# An antibody Fv against the KH-like domain of Der

A tyrosine on a β-strand offers a binder both an aromatic ring to lean on and a hydroxyl for hydrogen bonding. It belongs to the target, the KH-like domain of the GTPase Der from Flavobacterium johnsoniae. Every structure and outcome described here was computed, and none was measured.

Target sequence: QRISTSKFNEYMLKVIEAYPPPAMKGKYVKIKYCMQLPTQTPQFVFFANLPQYVKEPYKRYLENKIRDNWDFAGVPIDIYIREK

Starting antibody: VH: QVQLVESGGGVVRPGRSLRLSCAASGFTFSKYDMNWVRQAPGKGLEWVAYISNDGSKKYYRDSVKGRFTISRDDSKNTLYLQMNSLRTEDTAVYYCARAFENLYGDDHFKDVLDVWGLGTTVTVSS VL: DIVMTQSPLSLSVTPGEPASISCRSSQSVENIYGLDFLDWYLQKPGHSPQLLIYLGWVRASGVPDRFSGSGSGTEYTLKISRVEAEDVGVYYCMQSIKYPPTFGQGTKLEIK

Predicted structure:
Amino acid sequence: QRISTSKFNEYMLKVIEAYPPPAMKGKYVKIKYCMQLPTQTPQFVFFANLPQYVKEPYKRYLENKIRDNWDFAGVPIDIYIREK
Amino acid sequence: QVQLVESGGGVVRPGRSLRLSCAASGFTFSKYDMNWVRQAPGKGLEWVAYISNDGSKKYYRDSVKGRFTISRDDSKNTLYLQMNSLRTEDTAVYYCARAFENLYGDDHFKDVLDVWGLGTTVTVSS
Amino acid sequence: DIVMTQSPLSLSVTPGEPASISCRSSQSVENIYGLDFLDWYLQKPGHSPQLLIYLGWVRASGVPDRFSGSGSGTEYTLKISRVEAEDVGVYYCMQSIKYPPTFGQGTKLEIK
Repeated sequence: QRISTSKFNEYMLKVIEAYPPPAMKGKYVKIKYCMQLPTQTPQFVFFANLPQYVKEPYKRYLENKIRDNWDFAGVPIDIYIREK
Repeated sequence: QVQLVESGGGVVRPGRSLRLSCAASGFTFSKYDMNWVRQAPGKGLEWVAYISNDGSKKYYRDSVKGRFTISRDDSKNTLYLQMNSLRTEDTAVYYCARAFENLYGDDHFKDVLDVWGLGTTVTVSS
Repeated sequence: DIVMTQSPLSLSVTPGEPASISCRSSQSVENIYGLDFLDWYLQKPGHSPQLLIYLGWVRASGVPDRFSGSGSGTEYTLKISRVEAEDVGVYYCMQSIKYPPTFGQGTKLEIK
């Protein structure tokens, strides 16, 4: 099942605003857009200004929030961070 | 298995009409936007027309506007292309192609063509 | 209409060697969010086109990981890390940011 980009953004951008990625070396990471790719397995992309600073603990936070709102029990989730 | 099969091609003289059909199977046809793409002999690919999943939006390349009509019948899982006033430059293999499923409010994939038909040949000659 | 220009138009590659195909657009095909409305298709001899890459970098289902896409704005590249015999055919880029969607003129890949 694929989540619409509008529903995914509506929920996940609030999640990110509540707990933004940690600042790294005085630089703020901003994520202003995200979506699910139309792949057979659940794959999600988040667009960040500084993707190299979005580390695994934060990706796990995003995954956990996805699983909190949508049922992916027993299904692996892939999260990609792309520059924009 | 997901499949698209075109039919209705043939050899016709300029000014005549043909109706192409594209039979879809292996997926819920009504959820998908559909396209026609053509390929003239020895040439590259050229987009022709688009129809949204609910049929409410149709777009055409300029060279076929007013002559071609894209339509769909979801009860028959069939896409159509009515081609009127055919010209020699319409000679091509015509493919139907399925775009990724567009979810409500999401336009990211409307022209990403993940399934293509086998093609049907239209030859317009004097 | 957005013009898509591919380079080279033809290439001949020894099996196992890399290949690179570029696609340049007359206008940006990247939207304000950074999505690249640039897709790659392969048409094998005697066959219908098949989707390889969409959104500039995402591999379609069943496409081997030796295929990768990159680029932004007006310049995009398809790379094959190790060319195999089944990769022979004509490669097309296509933009879908504006109607009408338009294809590049194609790049024919051959094995030498």

Residues are numbered sequentially along each chain, without an antibody numbering scheme, and the binder's are labelled heavy or light.

In the starting model, heavy CDR-H3 lay against target R2, S4 and T5 and reached Y33, M35 and P38. Light CDR-L1 met target Y33, M35, F47 and the terminal K84, while CDR-L2 covered L37, Y80 and R82. Each variant was made from the best design so far.

## The loops around target P38 and Y33

Heavy F100P replaced a CDR-H3 phenylalanine that rested on target P38. The predicted binding verdict was favorable, and the substitution was kept. Proline held the same contact, and heavy D106 gained a salt bridge with target R2. Because proline restricts the backbone, it may have steadied the loop in a useful shape.

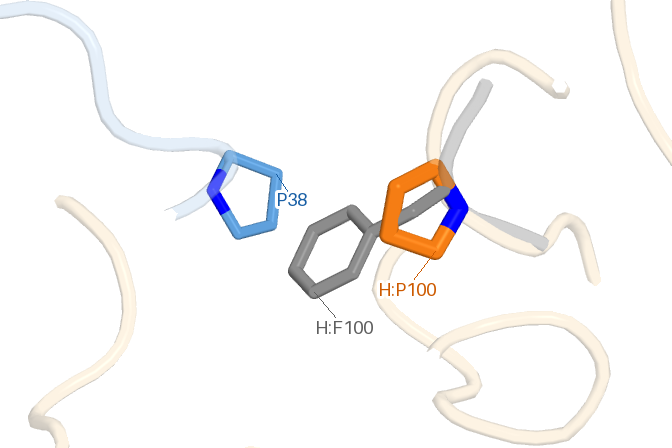
Heavy F100P beside target P38, with the old side chain gray, the new one orange and the target blue. These views use one predicted model apiece and draw its polar contacts as dashes; the discussion ignores those that don't recur across predictions.

Light L35V shortened a CDR-L1 side chain that touched target M35 and F47. The variant was predicted to bind far more strongly than the best design so far and took its place. Valine packed against target Y33 and F47, and heavy L103 picked up target I3. A compact hydrophobic group probably let the loop settle more comfortably on these strands.

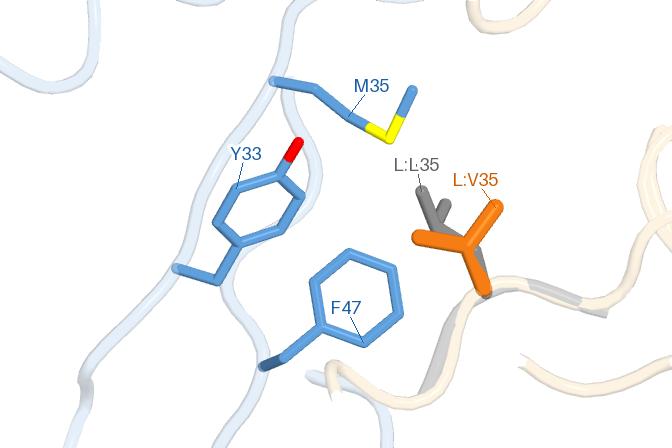
Light L35V with target Y33, M35 and F47.

Heavy N102A trimmed a CDR-H3 asparagine with no lasting target contact. It made about no difference to modelled complex formation and was not kept. Alanine found no partner either, and heavy L103 lost target I3, which suggested that this contact mattered little.

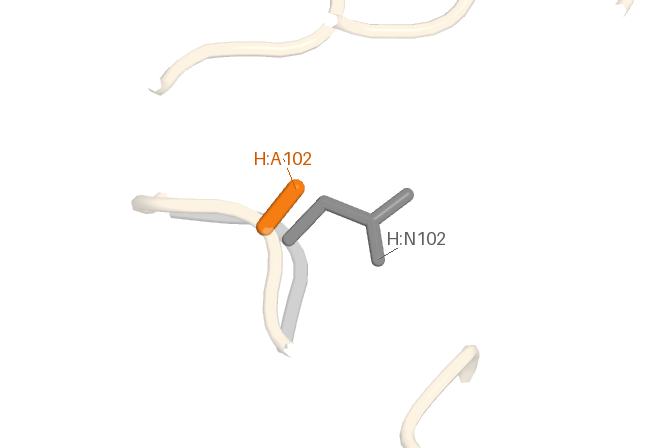
Heavy N102A, with no target residue near enough to draw.

Light Y33N removed a CDR-L1 ring that lay against the target's own Y33. In the modelled complex, the variant bound about as favorably as the best design so far, which stayed unchanged. Asparagine still touched target Y33, heavy G105 gained a backbone hydrogen bond with target S6, and heavy L103 lost target I3. The binder's ring appeared dispensable.

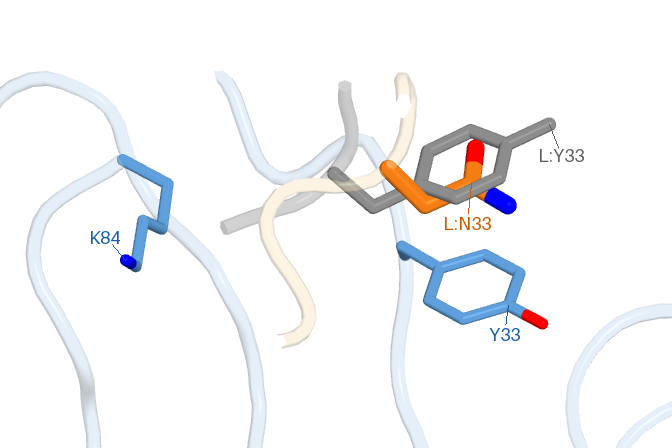
Light Y33N with target Y33 and K84.

## The light chain and the target's strands and loops

Light W57Y changed the CDR-L2 tryptophan that spanned target V45, Y80 and R82. The predicted verdict was strongly unfavorable, so tryptophan stayed. Tyrosine reached only R82, and a new salt bridge from light E30 to target K84 did not compensate. The broad double ring was probably needed to cover this patch.

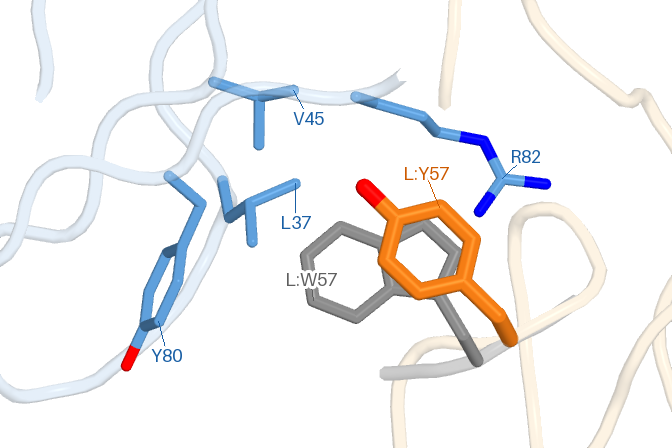
Light W57Y with target L37, V45, Y80 and R82.

Light G34L added a side chain where a CDR-L1 glycine had grazed target F47 and K84. Computed binding was far weaker, and the variant was set aside. Leucine packed against K84 and made a backbone hydrogen bond to it, while light E30 and D36 gained salt bridges to the same lysine. These added contacts did not explain the loss. The loop may have needed glycine's small size or backbone freedom.

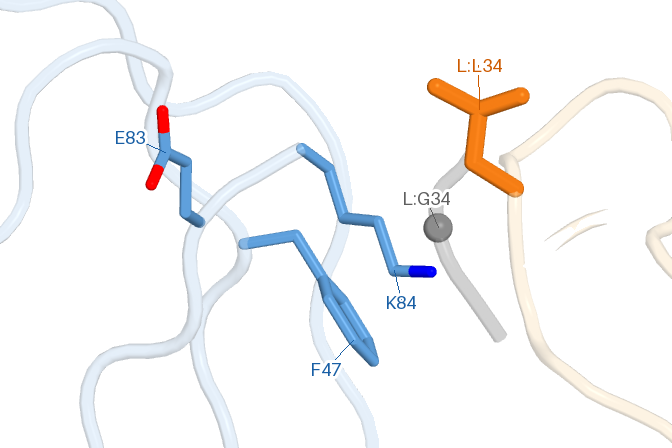
Light G34L with target F47, E83 and K84.

Heavy L103Y, light I32D and light W57F came together. The leucine had touched target R2, I3 and S4, the isoleucine had brushed K84, and the tryptophan had covered V45, Y80 and R82. The consequence for complex formation was a predicted loss, and none was kept.

The tyrosine retained its neighbors and hydrogen-bonded to the target R2 backbone, but the aspartate had no steady partner and the phenylalanine missed target Y80. Light E30, G34 and D36 gained polar contacts with target K84 or R82, whereas heavy D106 lost its salt bridge and heavy H108 its packing on target Y33. The smaller ring at light 57 was a plausible cause, though it was not isolated.

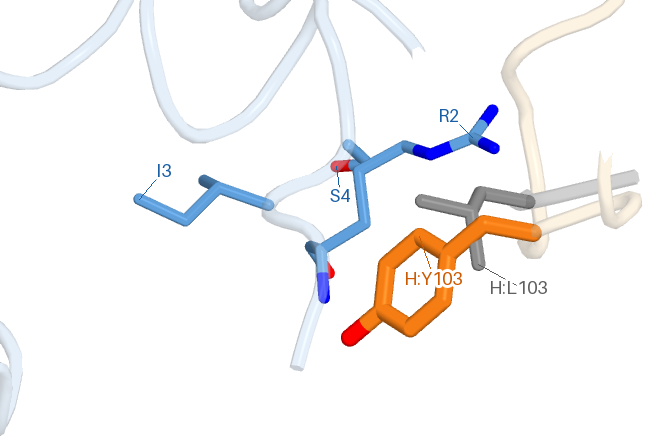
Heavy L103Y with target R2, I3 and S4.

Light Y33I put isoleucine in place of the ring resting on target Y33. In the modelled complex, this variant bound far less favorably and was dropped. Isoleucine still touched that tyrosine, so the contacts offered no explanation. Since asparagine had been tolerated, branching next to the backbone or the lack of a polar group may have been responsible.

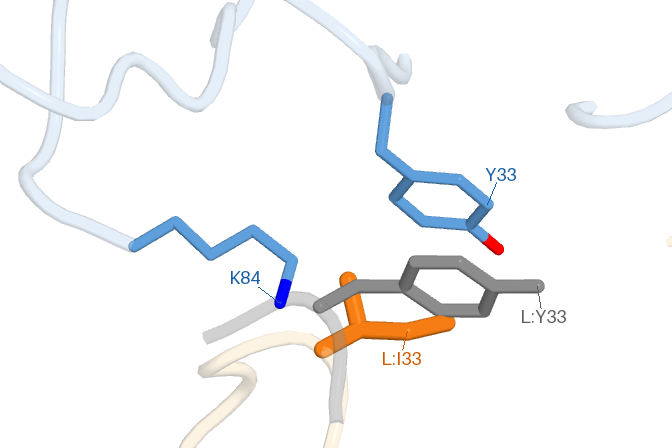
Light Y33I with target Y33 and K84.

Light S61M lengthened a CDR-L2 serine that only just reached target Q40. The predicted verdict was neutral, and serine remained. Methionine packed against Q40, but covering a polar loop residue at the rim probably offered little.

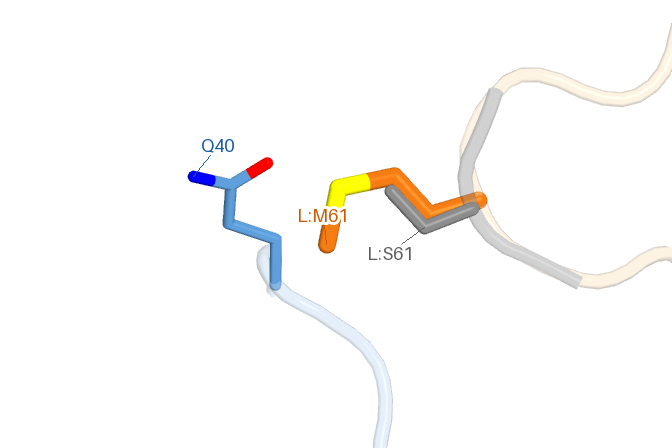
Light S61M beside target Q40.

## CDR-H3 and CDR-L1 near the target's two ends

Heavy Y104P, light E30Q and light I32E were combined. The tyrosine had skimmed target S4 and S6, the glutamate had no steady contact at this stage, and the isoleucine had brushed target K84. The variant was predicted to bind more strongly, and all three substitutions were carried forward.

Light E32 made a backbone hydrogen bond to target K84, heavy P104 remained marginal, light Q30 found no partner, and heavy L103 lost target I3. A stiffer CDR-H3 or a better-placed negative charge near the lysine might have helped, but no single substitution could be credited.

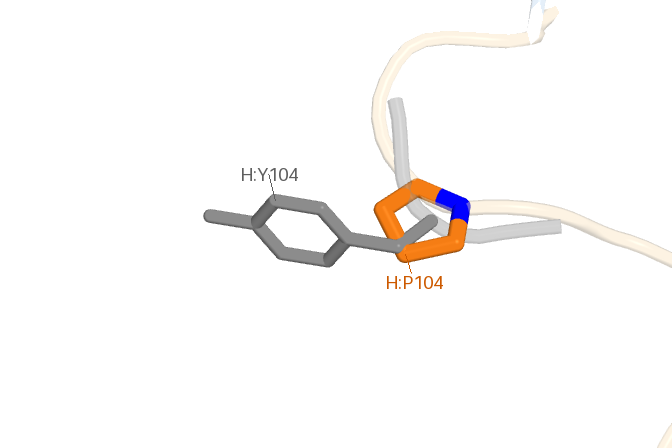
Heavy Y104P, with no target residue close enough to show.

Heavy G105D replaced a glycine in glancing contact with target T5 and S6. Modelled complex formation was essentially unchanged, so glycine stayed. Aspartate packed against S6, suggesting that there was room beside this helix but little to gain.

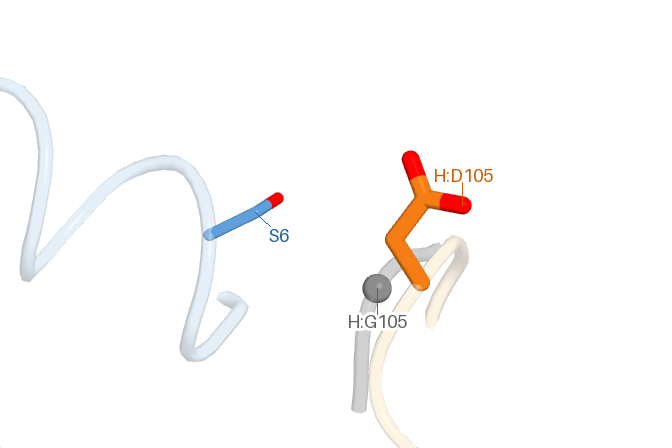
Heavy G105D beside target S6.

Light G34I altered the glycine that now lightly touched target F47, E83 and K84. In the modelled complex, the variant bound far less favorably than the best design so far and was discarded. Isoleucine lay against K84 but, like leucine, may have strained the loop.

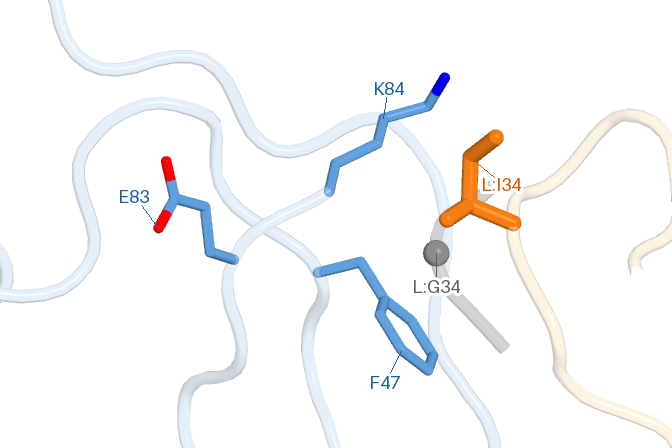
Light G34I with target F47, E83 and K84.

Light G34H placed a polar ring at the same lightly contacting position. The predicted verdict was unfavorable, and glycine was retained. Histidine packed against target K84, while light E32 lost its hydrogen bond there. With both polar and hydrophobic replacements faring worse, bulk or backbone geometry seemed the likeliest obstacle.

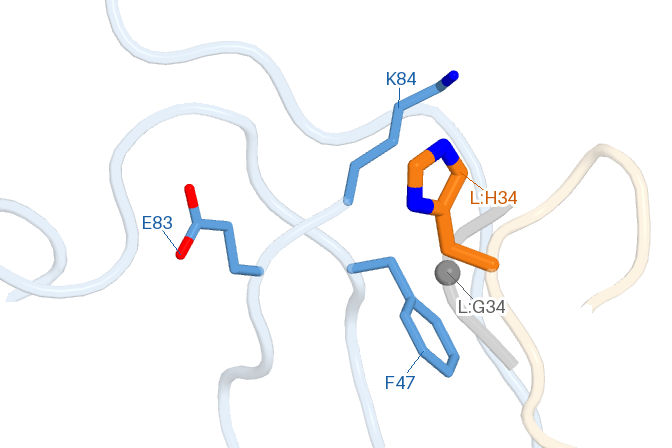
Light G34H with target F47, E83 and K84.

Heavy D106Q neutralized the aspartate that formed a salt bridge with target R2 and a hydrogen bond with T5. The variant was predicted to bind less strongly and was not kept. Glutamine packed against target T5, made a backbone hydrogen bond to it and also bonded to target Y33, while heavy H108 lost its contact with T5. These neutral interactions apparently did not replace the charge pair.

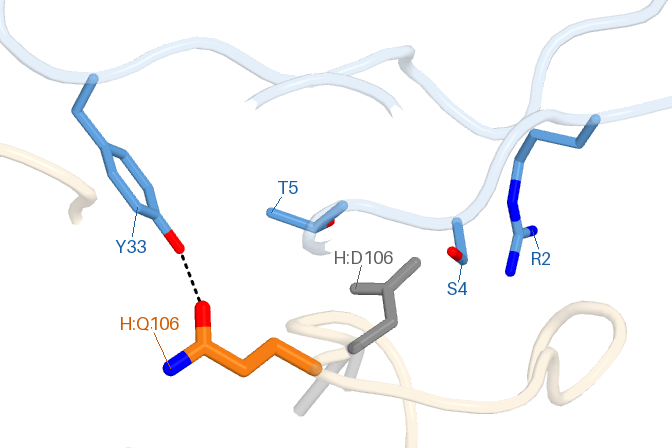
Heavy D106Q with target R2, S4, T5 and Y33.

Light Y33R exchanged the ring against target Y33 for a long, positive side chain. It made no clear difference to predicted complex formation, and tyrosine stayed. Arginine kept the contact, and heavy P104 gained packing on target S4 and backbone hydrogen bonds with T5 and S6, while light E32 lost its bond to target K84. Like asparagine, arginine is polar and unbranched at the β-carbon, which may explain why it fitted.

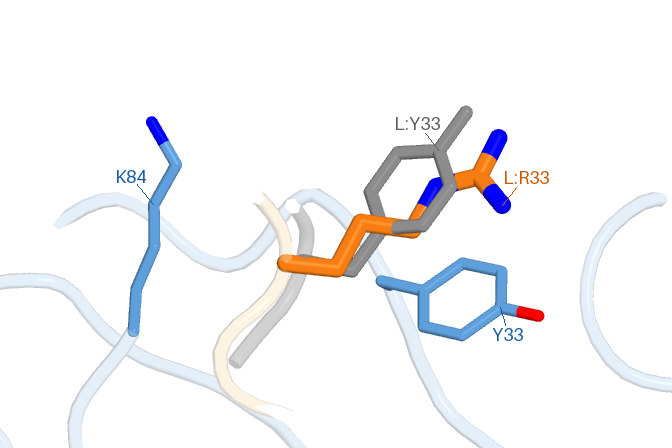
Light Y33R with target Y33 and K84.

Heavy N102Q extended an asparagine that by now grazed target R2. In the modelled complex, the variant bound about as favorably as the best design so far and was not adopted. Glutamine remained just as marginal, and heavy F109 lost its packing on R2. As with alanine, the side chain here seemed to matter little.

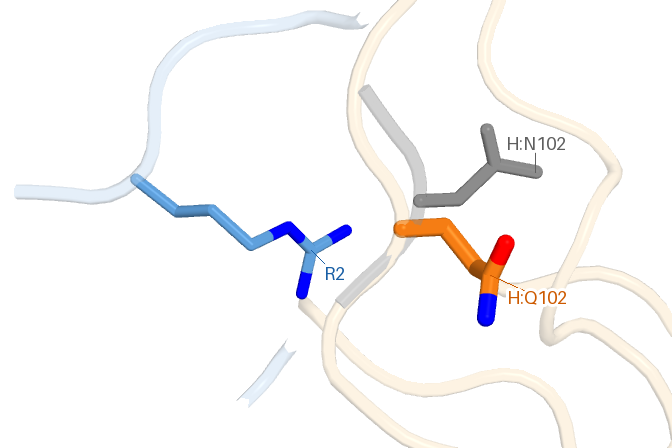
Heavy N102Q beside target R2.

Heavy G105T, heavy D106Q and light G34Q were made together. The heavy glycine had skimmed target T5 and S6, the aspartate had held R2 and T5, and the light glycine had brushed F47, E83 and K84. The predicted verdict was strongly unfavorable, and none was kept. The variant could not be placed reliably on the target, so its contacts were unknown. Earlier variants cast suspicion on heavy 106 and light 34, without settling the blame.

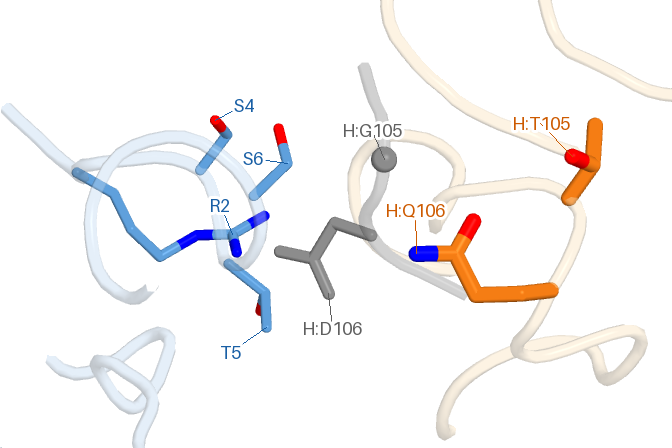
Heavy D106Q and G105T, laid onto the earlier design's pose, with target R2, S4, T5 and S6.

## The whole interface

The best design overall carried heavy F100P and Y104P with light E30Q, I32E and L35V. It was predicted to bind far better than the start, and its interface was modelled with confidence.

Final antibody: VH: QVQLVESGGGVVRPGRSLRLSCAASGFTFSKYDMNWVRQAPGKGLEWVAYISNDGSKKYYRDSVKGRFTISRDDSKNTLYLQMNSLRTEDTAVYYCARAPENLPGDDHFKDVLDVWGLGTTVTVSS VL: DIVMTQSPLSLSVTPGEPASISCRSSQSVQNEYGVDFLDWYLQKPGHSPQLLIYLGWVRASGVPDRFSGSGSGTEYTLKISRVEAEDVGVYYCMQSIKYPPTFGQGTKLEIK

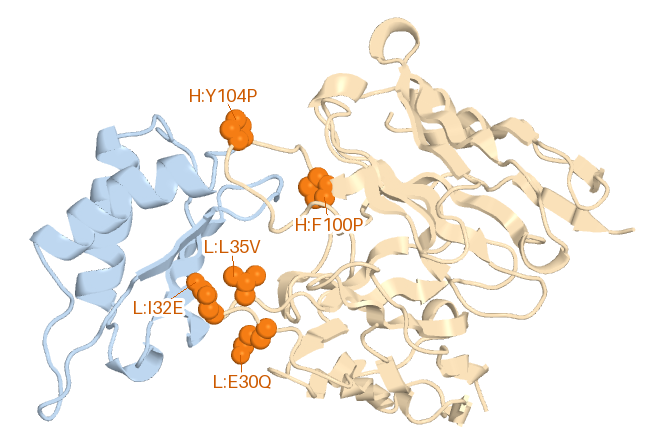
The final complex, with the target pale blue, the binder pale orange and the side chains that differ from the start as orange spheres.

On the light chain, the predictions favored a broad tryptophan at 57 over target V45, Y80 and R82, a compact valine at 35 against target Y33, M35 and F47, and glycine at 34. On the heavy chain, they favored proline at 100 beside target P38 and a negative aspartate at 106 facing target R2 and T5. Heavy H108 and F109 also lined the interface but were never varied, and heavy P104 with light Q30 and E32 was supported only as a set.

Heavy 102, heavy 105 and light 61 tolerated the single substitutions tried, without benefit, and light 33 accepted tyrosine, asparagine or arginine. The predictions argued against isoleucine at light 33, a smaller ring at light 57, loss of the charge at heavy 106, and bulk at light 34, even when that bulk added contacts.